# Designing an antibody Fv against Gag-pol polyprotein from Dreissena polymorpha

Target sequence: MIREVTTNDQIKLSTRIPTLPSFDGKNFEEWKLEAVCMMRTGLYSDYAVSQAIRNSLKGDTRRILLTIKPSESAEEFIAKMTEKFGEMKSGERIV

Starting Fv, numbered sequentially along each chain: VH: QVQLVQSGAEVKKPGSSVKVSCKASGYTFRLSNINWVRQAPGQGLEWIGQIHPGIGLINYNAKFQGRVTITVDKSTTTAYMELSSLRSEDTAVYFCAGGKGGRSSFYMAYWGQGTTVTVSS VL: DIQMTQSPSSLSASVGDRVTITCKASQDIGYVLAWYQQKPGKAPKFLIYYATNLQWGVPDRFSGSGSGTDFTLTISSLQPEDFATYFCQQRFSDPWTFGQGTKLEIK

Folding the sequences together gives this model.
């Protein structure tokens, strides 16, 4: 039986696109905290999180959409945003 | 197929530190979330913390804050958990566990084989 | 911290029996509950996520139900390989916590 996104819980989740604060290139860490929290709960579909991220981007930040493939998950999306806008961790930079 | 392979058993003295490794394979490590969980003999499971290198997430259970450090080495796709100031009650099997990105990223769907840490004088 | 309380702590049953294990959360966790099976000397095996969804490869004799604070794992016809300890886990709030376990033994 194929019901991946049609369970009552998944139907409820898939019909709601959650809202993230607008991201205009400032306060990336605050924005990421909200996006990661949303994703970490697992209460929203991958599509819903990806749409919330896309809808939150303002101005020149929308250029990142040129680097996002349609098949990429919300997690990949957030990882690419972290790479472009985030502070790099010291351990990761050293290695 | 996702595999998590952990370092071997350790015998430690009280007051020392232990560093357990968890080598991940079979998926994109940058998009993995690795949890650490321990199980004392005859007891239940206790979540220690997590790391997700791709999104820059590190969380610790407050019980272990100040004694635990979770790190990754991306070049070897290996996560590490170091626990300091060891006590006899830290004797346990330590597991790494996680998911392979996307929908399953934060679930503990895949588990390492466990690393026995014995703290005795 | 959210406490997860399982009942019973241990249970004896025969092959073919229907078995029910319960898990109660100290506060509402919605559906953010997982079930694991663990055999002696082995790592836990992931069974169920979001309270009701079977992980790939888990036999359909396993089922989960419940929401909010009360959750149930059911094995409809017990098999020899099902004798193990079962744990529930919440991921609603940090720290993520497990129930104390239910040991299922052969009678």
């Amino acid at each position: 039986m194929i019901r991946e996104v049609t369970t009552n819980d998944q139907i409820k989740l898939s019909t709601r696109i959650p809202t993230l604060p607008s991201f205009d290139g400032k306060n990336f860490e605050e924005w990421k905290l909200e996006a990661v929290c949303m994703m970490r709960t697992g209460l929203y579909s991958d599509y819903a999180v990806s749409q919330a991220i896309r809808n939150s981007l303002k101005g020149d930040t929308r250029r990142i959409l040129l680097t996002i493939k349609p098949s990429e998950s919300a997690e990949e999306f957030i990882a690419k945003m972290t790479e472009k806008f985030g502070e790099m961790k010291s351990g990761e930079r050293i290695v | 197929q996702v595999q998590l392979v952990q370092s071997g058993a350790e015998v430690k003295k009280p007051g020392s530190s232990v560093k357990v490794s968890c080598k991940a394979s079979g998926y994109t490590f940058r998009l993995s979330n690795i949890n650490w969980v321990r199980q004392a003999p005859g007891q239940g499971l206790e979540w220690i913390g997590q790391i997700h290198p791709g999104i820059g997430l590190i969380n610790y259970n407050a019980k272990f804050q100040g004694r635990v450090t979770i790190t990754v080495d991306k070049s070897t796709t290996t996560a590490y958990m170091e626990l300091s100031s060891l006590r006899s009650e830290d004797t346990a099997v330590y597991f790494c566990a996680g998911g392979k990105g996307g929908r399953s990223s934060f679930y503990m769907a895949y588990w390492g084989q466990g690393t026995t840490v014995t703290v005795s004088s | 911290d959210i406490q997860m309380t399982q009942s019973p702590s241990s249970l004896s049953a025969s092959v073919g029996d229907r078995v029910t294990i319960t898990c109660k959360a100290s506060q509402d966790i919605g559906y953010v509950l997982a079930w694991y099976q663990q055999k002696p000397g082995k790592a836990p095996k992931f069974l169920i996520y979001y309270a009701t969804n079977l992980q790939w490869g888990v036999p359909d004799r396993f089922s989960g139900s419940g929401s909010g604070t009360d959750f149930t794992l059911t094995i409809s016809s017990l098999q020899p390989e099902d004798f193990a300890t079962y744990f529930c886990q919440q991921r609603f709030s940090d720290p993520w916590t497990f129930g104390q376990g239910t040991k299922l033994e052969i009678k």

All structures and binding changes here are computed, and none has been measured experimentally.

## Candidate 1: VH G56E + VH F106R

What does adding an acid to CDR-H2 and a base to CDR-H3 do?

Prediction: Binding is predicted to stay about the same. VH E56 reaches target T82 and I94, where glycine only grazed target K32. VH R106 trades phenylalanine's packing against target M39 and R40 for a hydrogen bond to the R40 backbone, while VH Q50 loses its bond to R40. Gains and losses may cancel, and the starting design remains the reference.

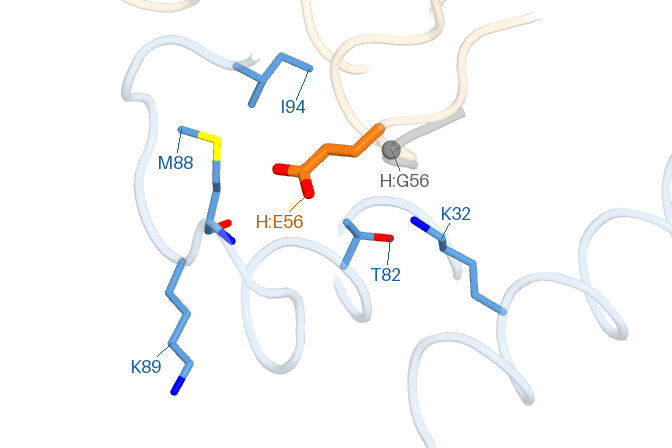
VH G56E near target K32, T82 and I94, with the old side chain gray, the new one orange and target residues blue. Each close-up shows one of several predicted models, with close polar atoms joined by dashes; some don't hold up in repeat predictions, and the text doesn't count them.

## Candidate 2: VH N59V + VL D94N

How does the Fv fare with valine in CDR-H2 and an amide replacing a CDR-L3 acid?

Prediction: Predicted binding is weaker. In the reference, VH N59 brushes target R40 and VL D94 forms a salt bridge with it. Losing that charge pair could matter, but the candidate cannot be placed reliably and neither swap is tested alone.

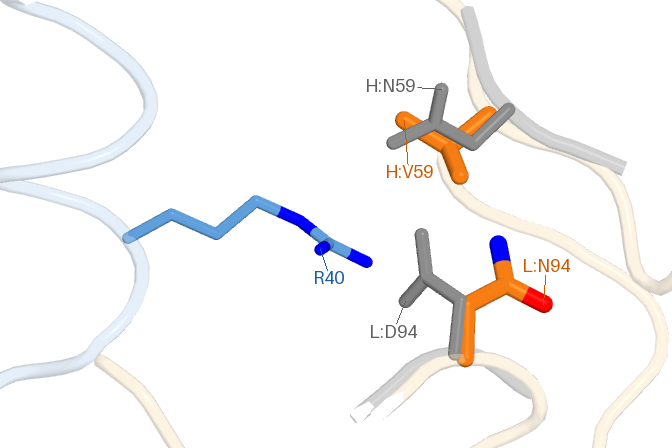
VH N59V and VL D94N by target R40, with the candidate laid onto the earlier pose.

## Candidate 3: VH P53A + VH F106D

What follows from removing a CDR-H2 proline and making a CDR-H3 aromatic acidic?

Prediction: The pair is predicted to impair binding, and its placement is uncertain. VH P53 has no lasting contact but may shape its loop. VH F106 lies against target M39 and R40, a surface that a short, charged aspartate probably covers poorly.

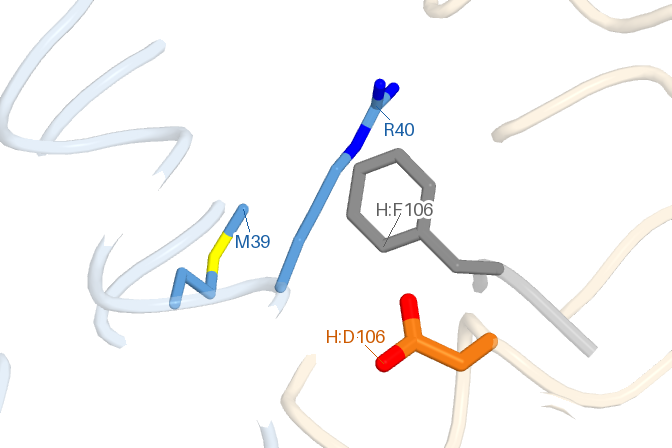
VH F106D beside target M39 and R40.

## Candidate 4: VL R91A

What happens when this CDR-L3 arginine shrinks to alanine?

Prediction: Predicted binding weakens, with no dependable pose. VL R91 hydrogen-bonds to the backbone of target R40 and T41 at the end of a helix. Alanine's methyl group can neither make those bonds nor fill the vacated space.

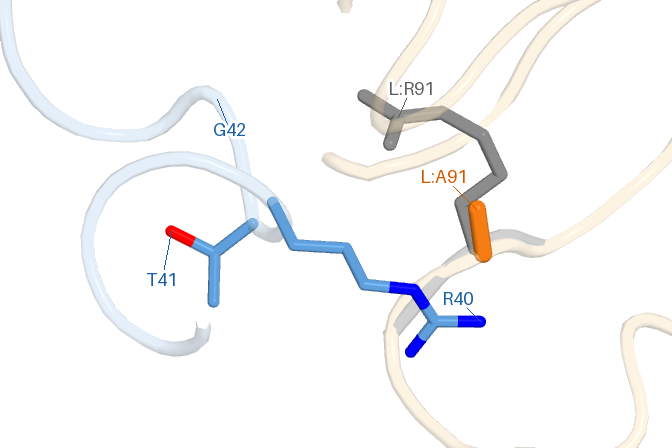
VL R91A near target R40, T41 and G42, with the candidate laid onto the earlier pose.

## Candidate 5: VL R91L + VL F92L

How do two neighboring leucines in CDR-L3 compare with the reference?

Prediction: They are predicted to improve binding. VL L91 gives up arginine's bonds but hydrogen-bonds to target R40 through its own backbone, and VL L92 gains a light touch on R40. The Fv shifts, bringing VH F106 against target V36 while VH I55 exchanges target V36 and A79 for K32.

Leucine may preserve bulk that alanine lacks while removing a positive charge near target R40, though the two swaps cannot be separated. This candidate becomes the reference.

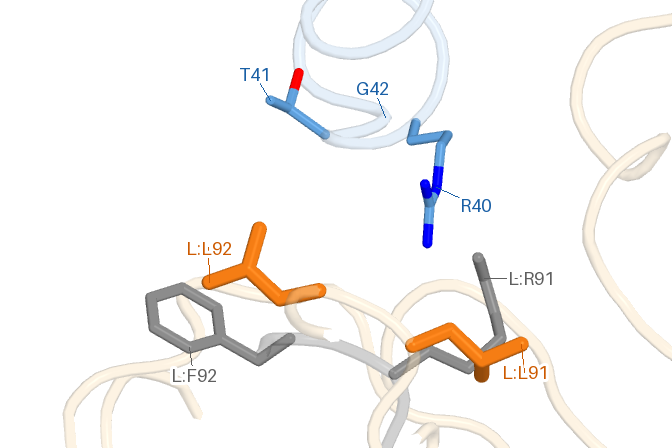
VL R91L and VL F92L beside target R40, T41 and G42.

## Candidate 6: VH I58P

What is the effect of proline at this CDR-H2 position?

Prediction: Predicted binding is much weaker, and no trustworthy pose emerges. VH I58 rests against I94 and V95 at the target's C-terminal end. Proline restricts the backbone and removes its NH, so it may distort the loop as well as lose that hydrophobic contact.

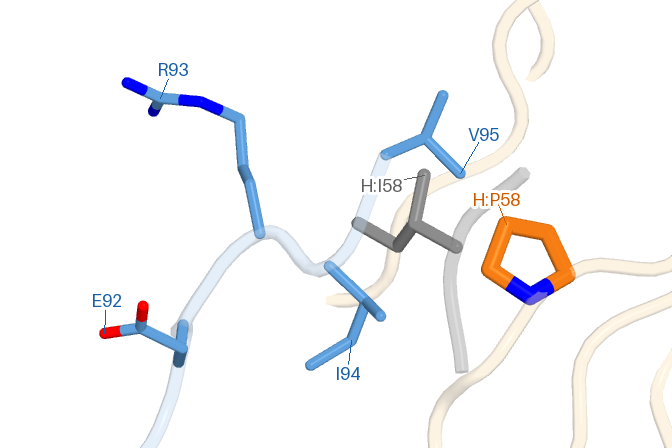
VH I58P near target E92, R93, I94 and V95.

## Candidate 7: VH L31I + VH G102S

What comes of two modest swaps in CDR-H1 and CDR-H3?

Prediction: Together they are predicted to impair binding greatly. The reference sets VH L31 against target E76 and VH G102 just within reach of target E75. Earlier branching at 31 or an added side chain at 102 might crowd this helix, but the candidate's position is too uncertain to tell.

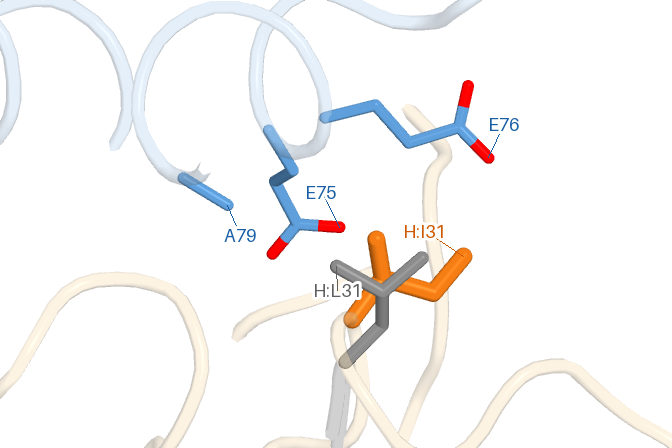
VH L31I beside target E75, E76 and A79.

## Candidate 8: VH G101H + VL Y31W

What do larger rings in CDR-H3 and CDR-L1 bring?

Prediction: Weaker predicted binding is the result, without a settled pose. VH G101 only skims target E75, and VL Y31 skims target L43. The added bulk may fit poorly, but such faint contacts explain little.

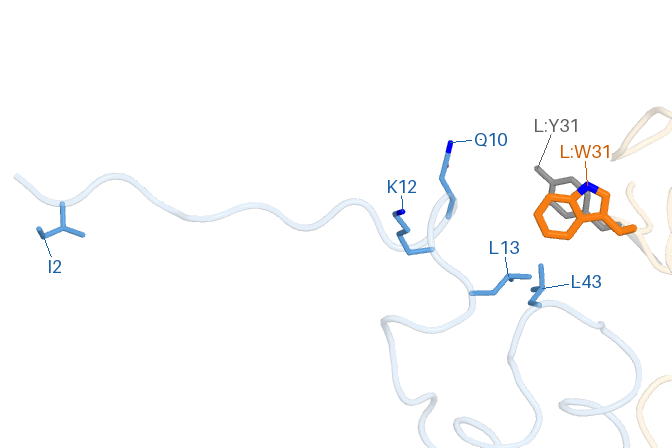
VL Y31W near target Q10, L13 and L43.

## Candidate 9: VH I51V + VH L57I

How does CDR-H2 respond to two conservative hydrophobic swaps?

Prediction: These swaps are predicted to impair binding, and the Fv is not placed reliably. VH L57 leans on target V36, whereas VH I51 makes no consistent contact. Altered shape at 57 or weaker internal support from 51 could be responsible.

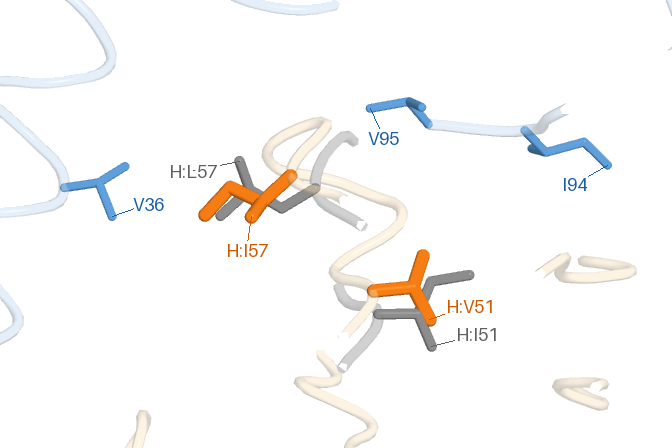
VH L57I and VH I51V, with target V36, I94 and V95.

## Candidate 10: VH G56R

What changes when this CDR-H2 glycine becomes arginine?

Prediction: Predicted binding is much stronger. Glycine makes only glancing contact with target K32 and I94. VH R56 lies against target T82 and M88 and forms a backbone hydrogen bond with K32, although the shifted pose separates VH L57 from target V36 and VH I58 from I94.

Arginine's long chain seems suited to spanning the target helix and the loop beyond it, where several acidic residues could favor its charge. This candidate is the new reference.

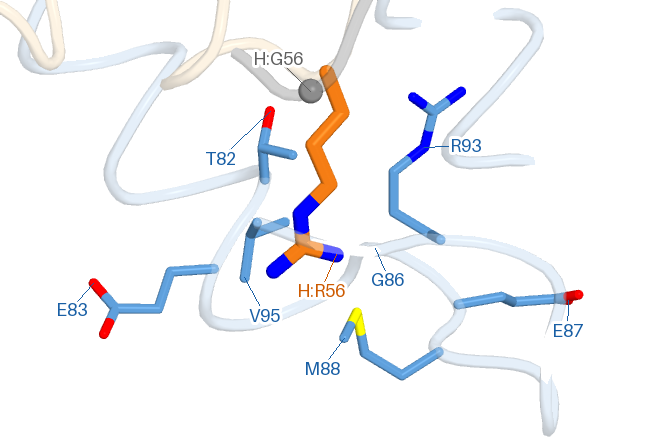
VH G56R among target T82, E83, E87 and M88.

## Candidate 11: VH G101S + VL Y50A

What results from serine in CDR-H3 together with alanine in CDR-L2?

Prediction: Predicted binding becomes weaker. VL Y50 covers target T41 and G42, which alanine no longer reaches, and VH S101 loses glycine's faint contact with target E75. The missing ring is a plausible cause, though not an isolated one.

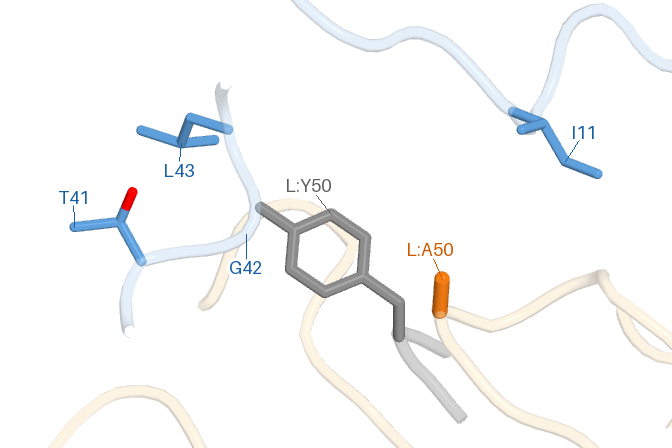
VL Y50A near target I11, T41, G42 and L43.

## Candidate 12: VH R56I + VL Y50W

How do isoleucine in CDR-H2 and tryptophan in CDR-L2 fare?

Prediction: The combination is predicted to impair binding severely. VH I56 keeps the contacts with target K32, T82 and M88 but lacks arginine's charge. VL W50 retains target G42 and loses T41, while VH R103 loses its hydrogen bond to the G42 backbone. Gains elsewhere, including a salt bridge from VL D94 to target R40, evidently do not compensate.

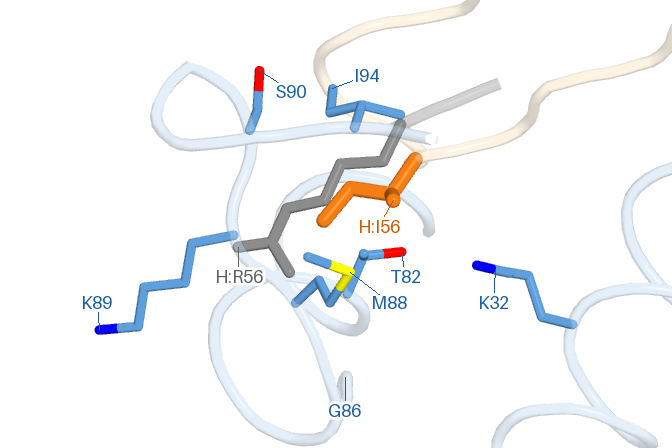
VH R56I near target K32, T82 and M88.

## Candidate 13: VH G54N + VL V32Y

What happens when small residues in CDR-H2 and CDR-L1 grow?

Prediction: Predicted binding is far weaker. VH N54 still just reaches target A79 and T82, and VL Y32 still meets target T41. The added bulk may displace the Fv: VH R56 loses its bond to target K32, and VL Y49 replaces VL Y50 against target G42.

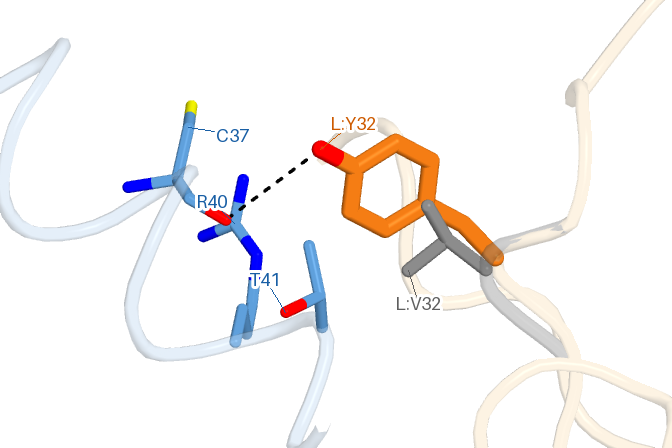
VL V32Y near target C37, R40 and T41, with the earlier binder laid onto the new pose.

## Candidate 14: VL D94E

What does lengthening this CDR-L3 acid do?

Prediction: Predicted binding is essentially unchanged. VL D94 has no persistent target contact in the current reference, and neither does glutamate. VH R56 slips off target M88 without apparent cost, and the reference stays.

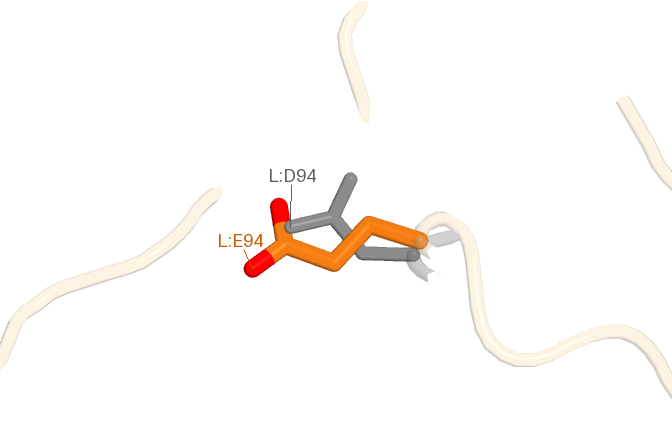
VL D94E, with the earlier binder laid onto the new pose and no target residue close enough to draw.

## Candidate 15: VH R56G + VH G101S

What if VH 56 returns to glycine while VH 101 becomes serine?

Prediction: Much weaker binding is predicted, with no reliable placement. Glycine removes the side chain that meets target T82 and M88. This fits the benefit of VH G56R alone, although serine near target E75 may add to the loss.

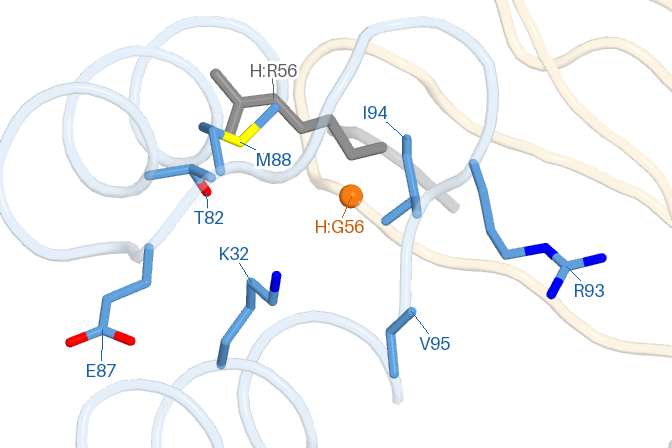
VH R56G near target K32, T82 and M88.

## Candidate 16: VH R103F

How does an aromatic ring serve in place of this CDR-H3 arginine?

Prediction: The swap is predicted to impair binding. VH R103 hydrogen-bonds to the backbone of target G42, whereas phenylalanine only grazes target M39, Y44 and D46. VL L91 also loses its bond to target R40, though VH G102 gains one to target E75. A hydrogen-bond donor appears to suit this loop better than a nonpolar ring.

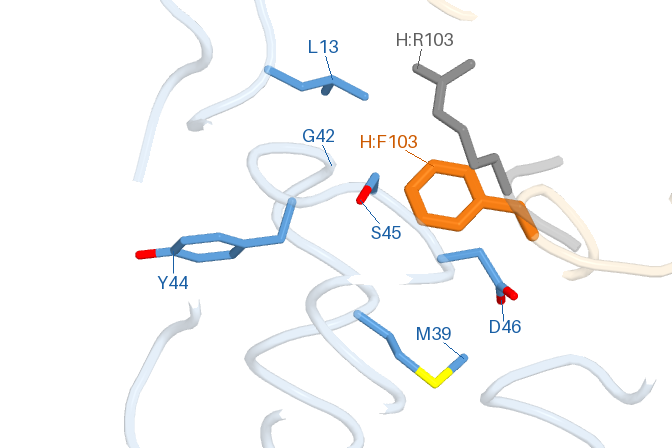
VH R103F near target M39, G42, Y44 and D46.

## Candidate 17: VH G54L

What does leucine do in place of this CDR-H2 glycine?

Prediction: Predicted binding is weaker. Like glycine, VH L54 hardly reaches target A79 and T82. Meanwhile VH L31 leaves target E75 and E76, and VH I55 leaves the side of target K32. Together with the candidate carrying VH G54N, this suggests that glycine lets the loop sit close to the helix.

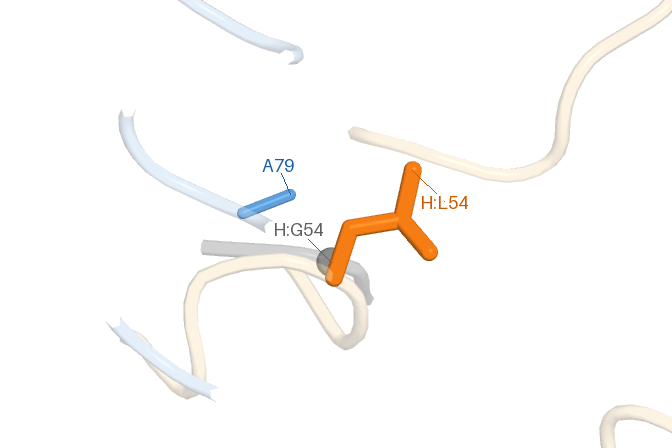
VH G54L beside target A79.

## Candidate 18: VH I55F + VL T52S

What follows from phenylalanine in CDR-H2 and serine in CDR-L2?

Prediction: Predicted binding is stronger. VH I55 sits against target K32 and I78. Phenylalanine keeps the backbone hydrogen bond to K32 and spreads across target V36, E75, I78 and A79. VL S52 exchanges threonine's contact with target Q10 for faint ones with E4, T6 and I11.

The ring probably fills the space between two target helices better, though neither swap is tested alone. Both are carried forward.

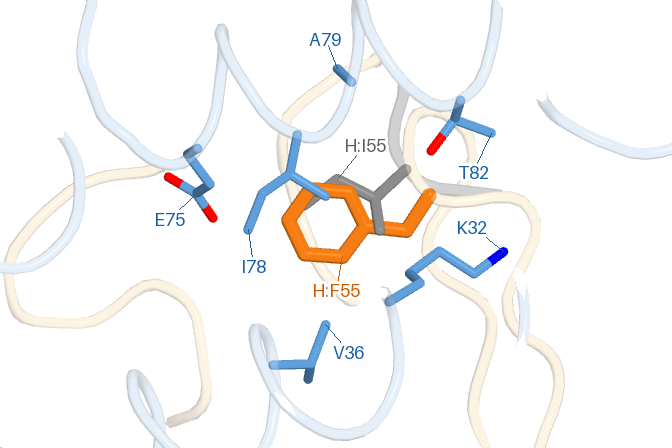
VH I55F among target K32, V36, E75, I78 and A79.

## The resulting design

Candidate 18 is the best overall, carrying VH I55F + VH G56R + VL T52S + VL R91L + VL F92L. Its predicted binding is much stronger than that of the starting Fv, and its modelled interface is moderately confident.

Final sequence: VH: QVQLVQSGAEVKKPGSSVKVSCKASGYTFRLSNINWVRQAPGQGLEWIGQIHPGFRLINYNAKFQGRVTITVDKSTTTAYMELSSLRSEDTAVYFCAGGKGGRSSFYMAYWGQGTTVTVSS VL: DIQMTQSPSSLSASVGDRVTITCKASQDIGYVLAWYQQKPGKAPKFLIYYASNLQWGVPDRFSGSGSGTDFTLTISSLQPEDFATYFCQQLLSDPWTFGQGTKLEIK

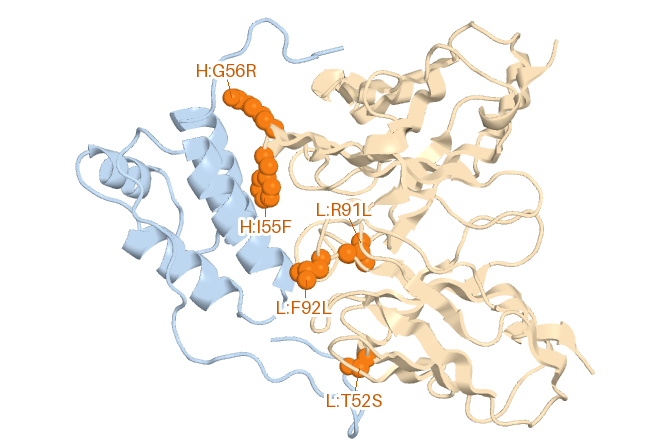
The whole final complex, with the target pale blue, the binder pale orange and side chains that differ from the start as orange spheres.

## What this target wants from a binder

The predictions favor hydrophobic side chains against the target's helices. In the final model, VH F55 covers target V36, I78 and A79, VH L57 meets V36, and VH F106 spans V36, M39 and R40. VL Y50, L91 and W96 gather around target R40, with VL Y50 also covering T41 and G42. Leucines at VL 91 and 92 are favored as a pair.

The clearest single preference is a long, positive side chain at VH 56. In the final model, that arginine lies against target T82, hydrogen-bonds to the E87 backbone and forms a salt bridge with E92. VH R30 likewise pairs with target E76, and arginine is preferred to phenylalanine at VH 103.

The predictions disfavor leucine at VH 54, proline at VH 58 and alanine at VL 91. Swaps at VH 31, 57, 101 and 102 and at VL 31, 32 and 50 fare poorly only as tested in pairs, so they call for caution rather than firm rules. Even conservative swaps can impair predicted binding here, so the models favor preserving loop shape while adding bulk and charge where the target has room for them.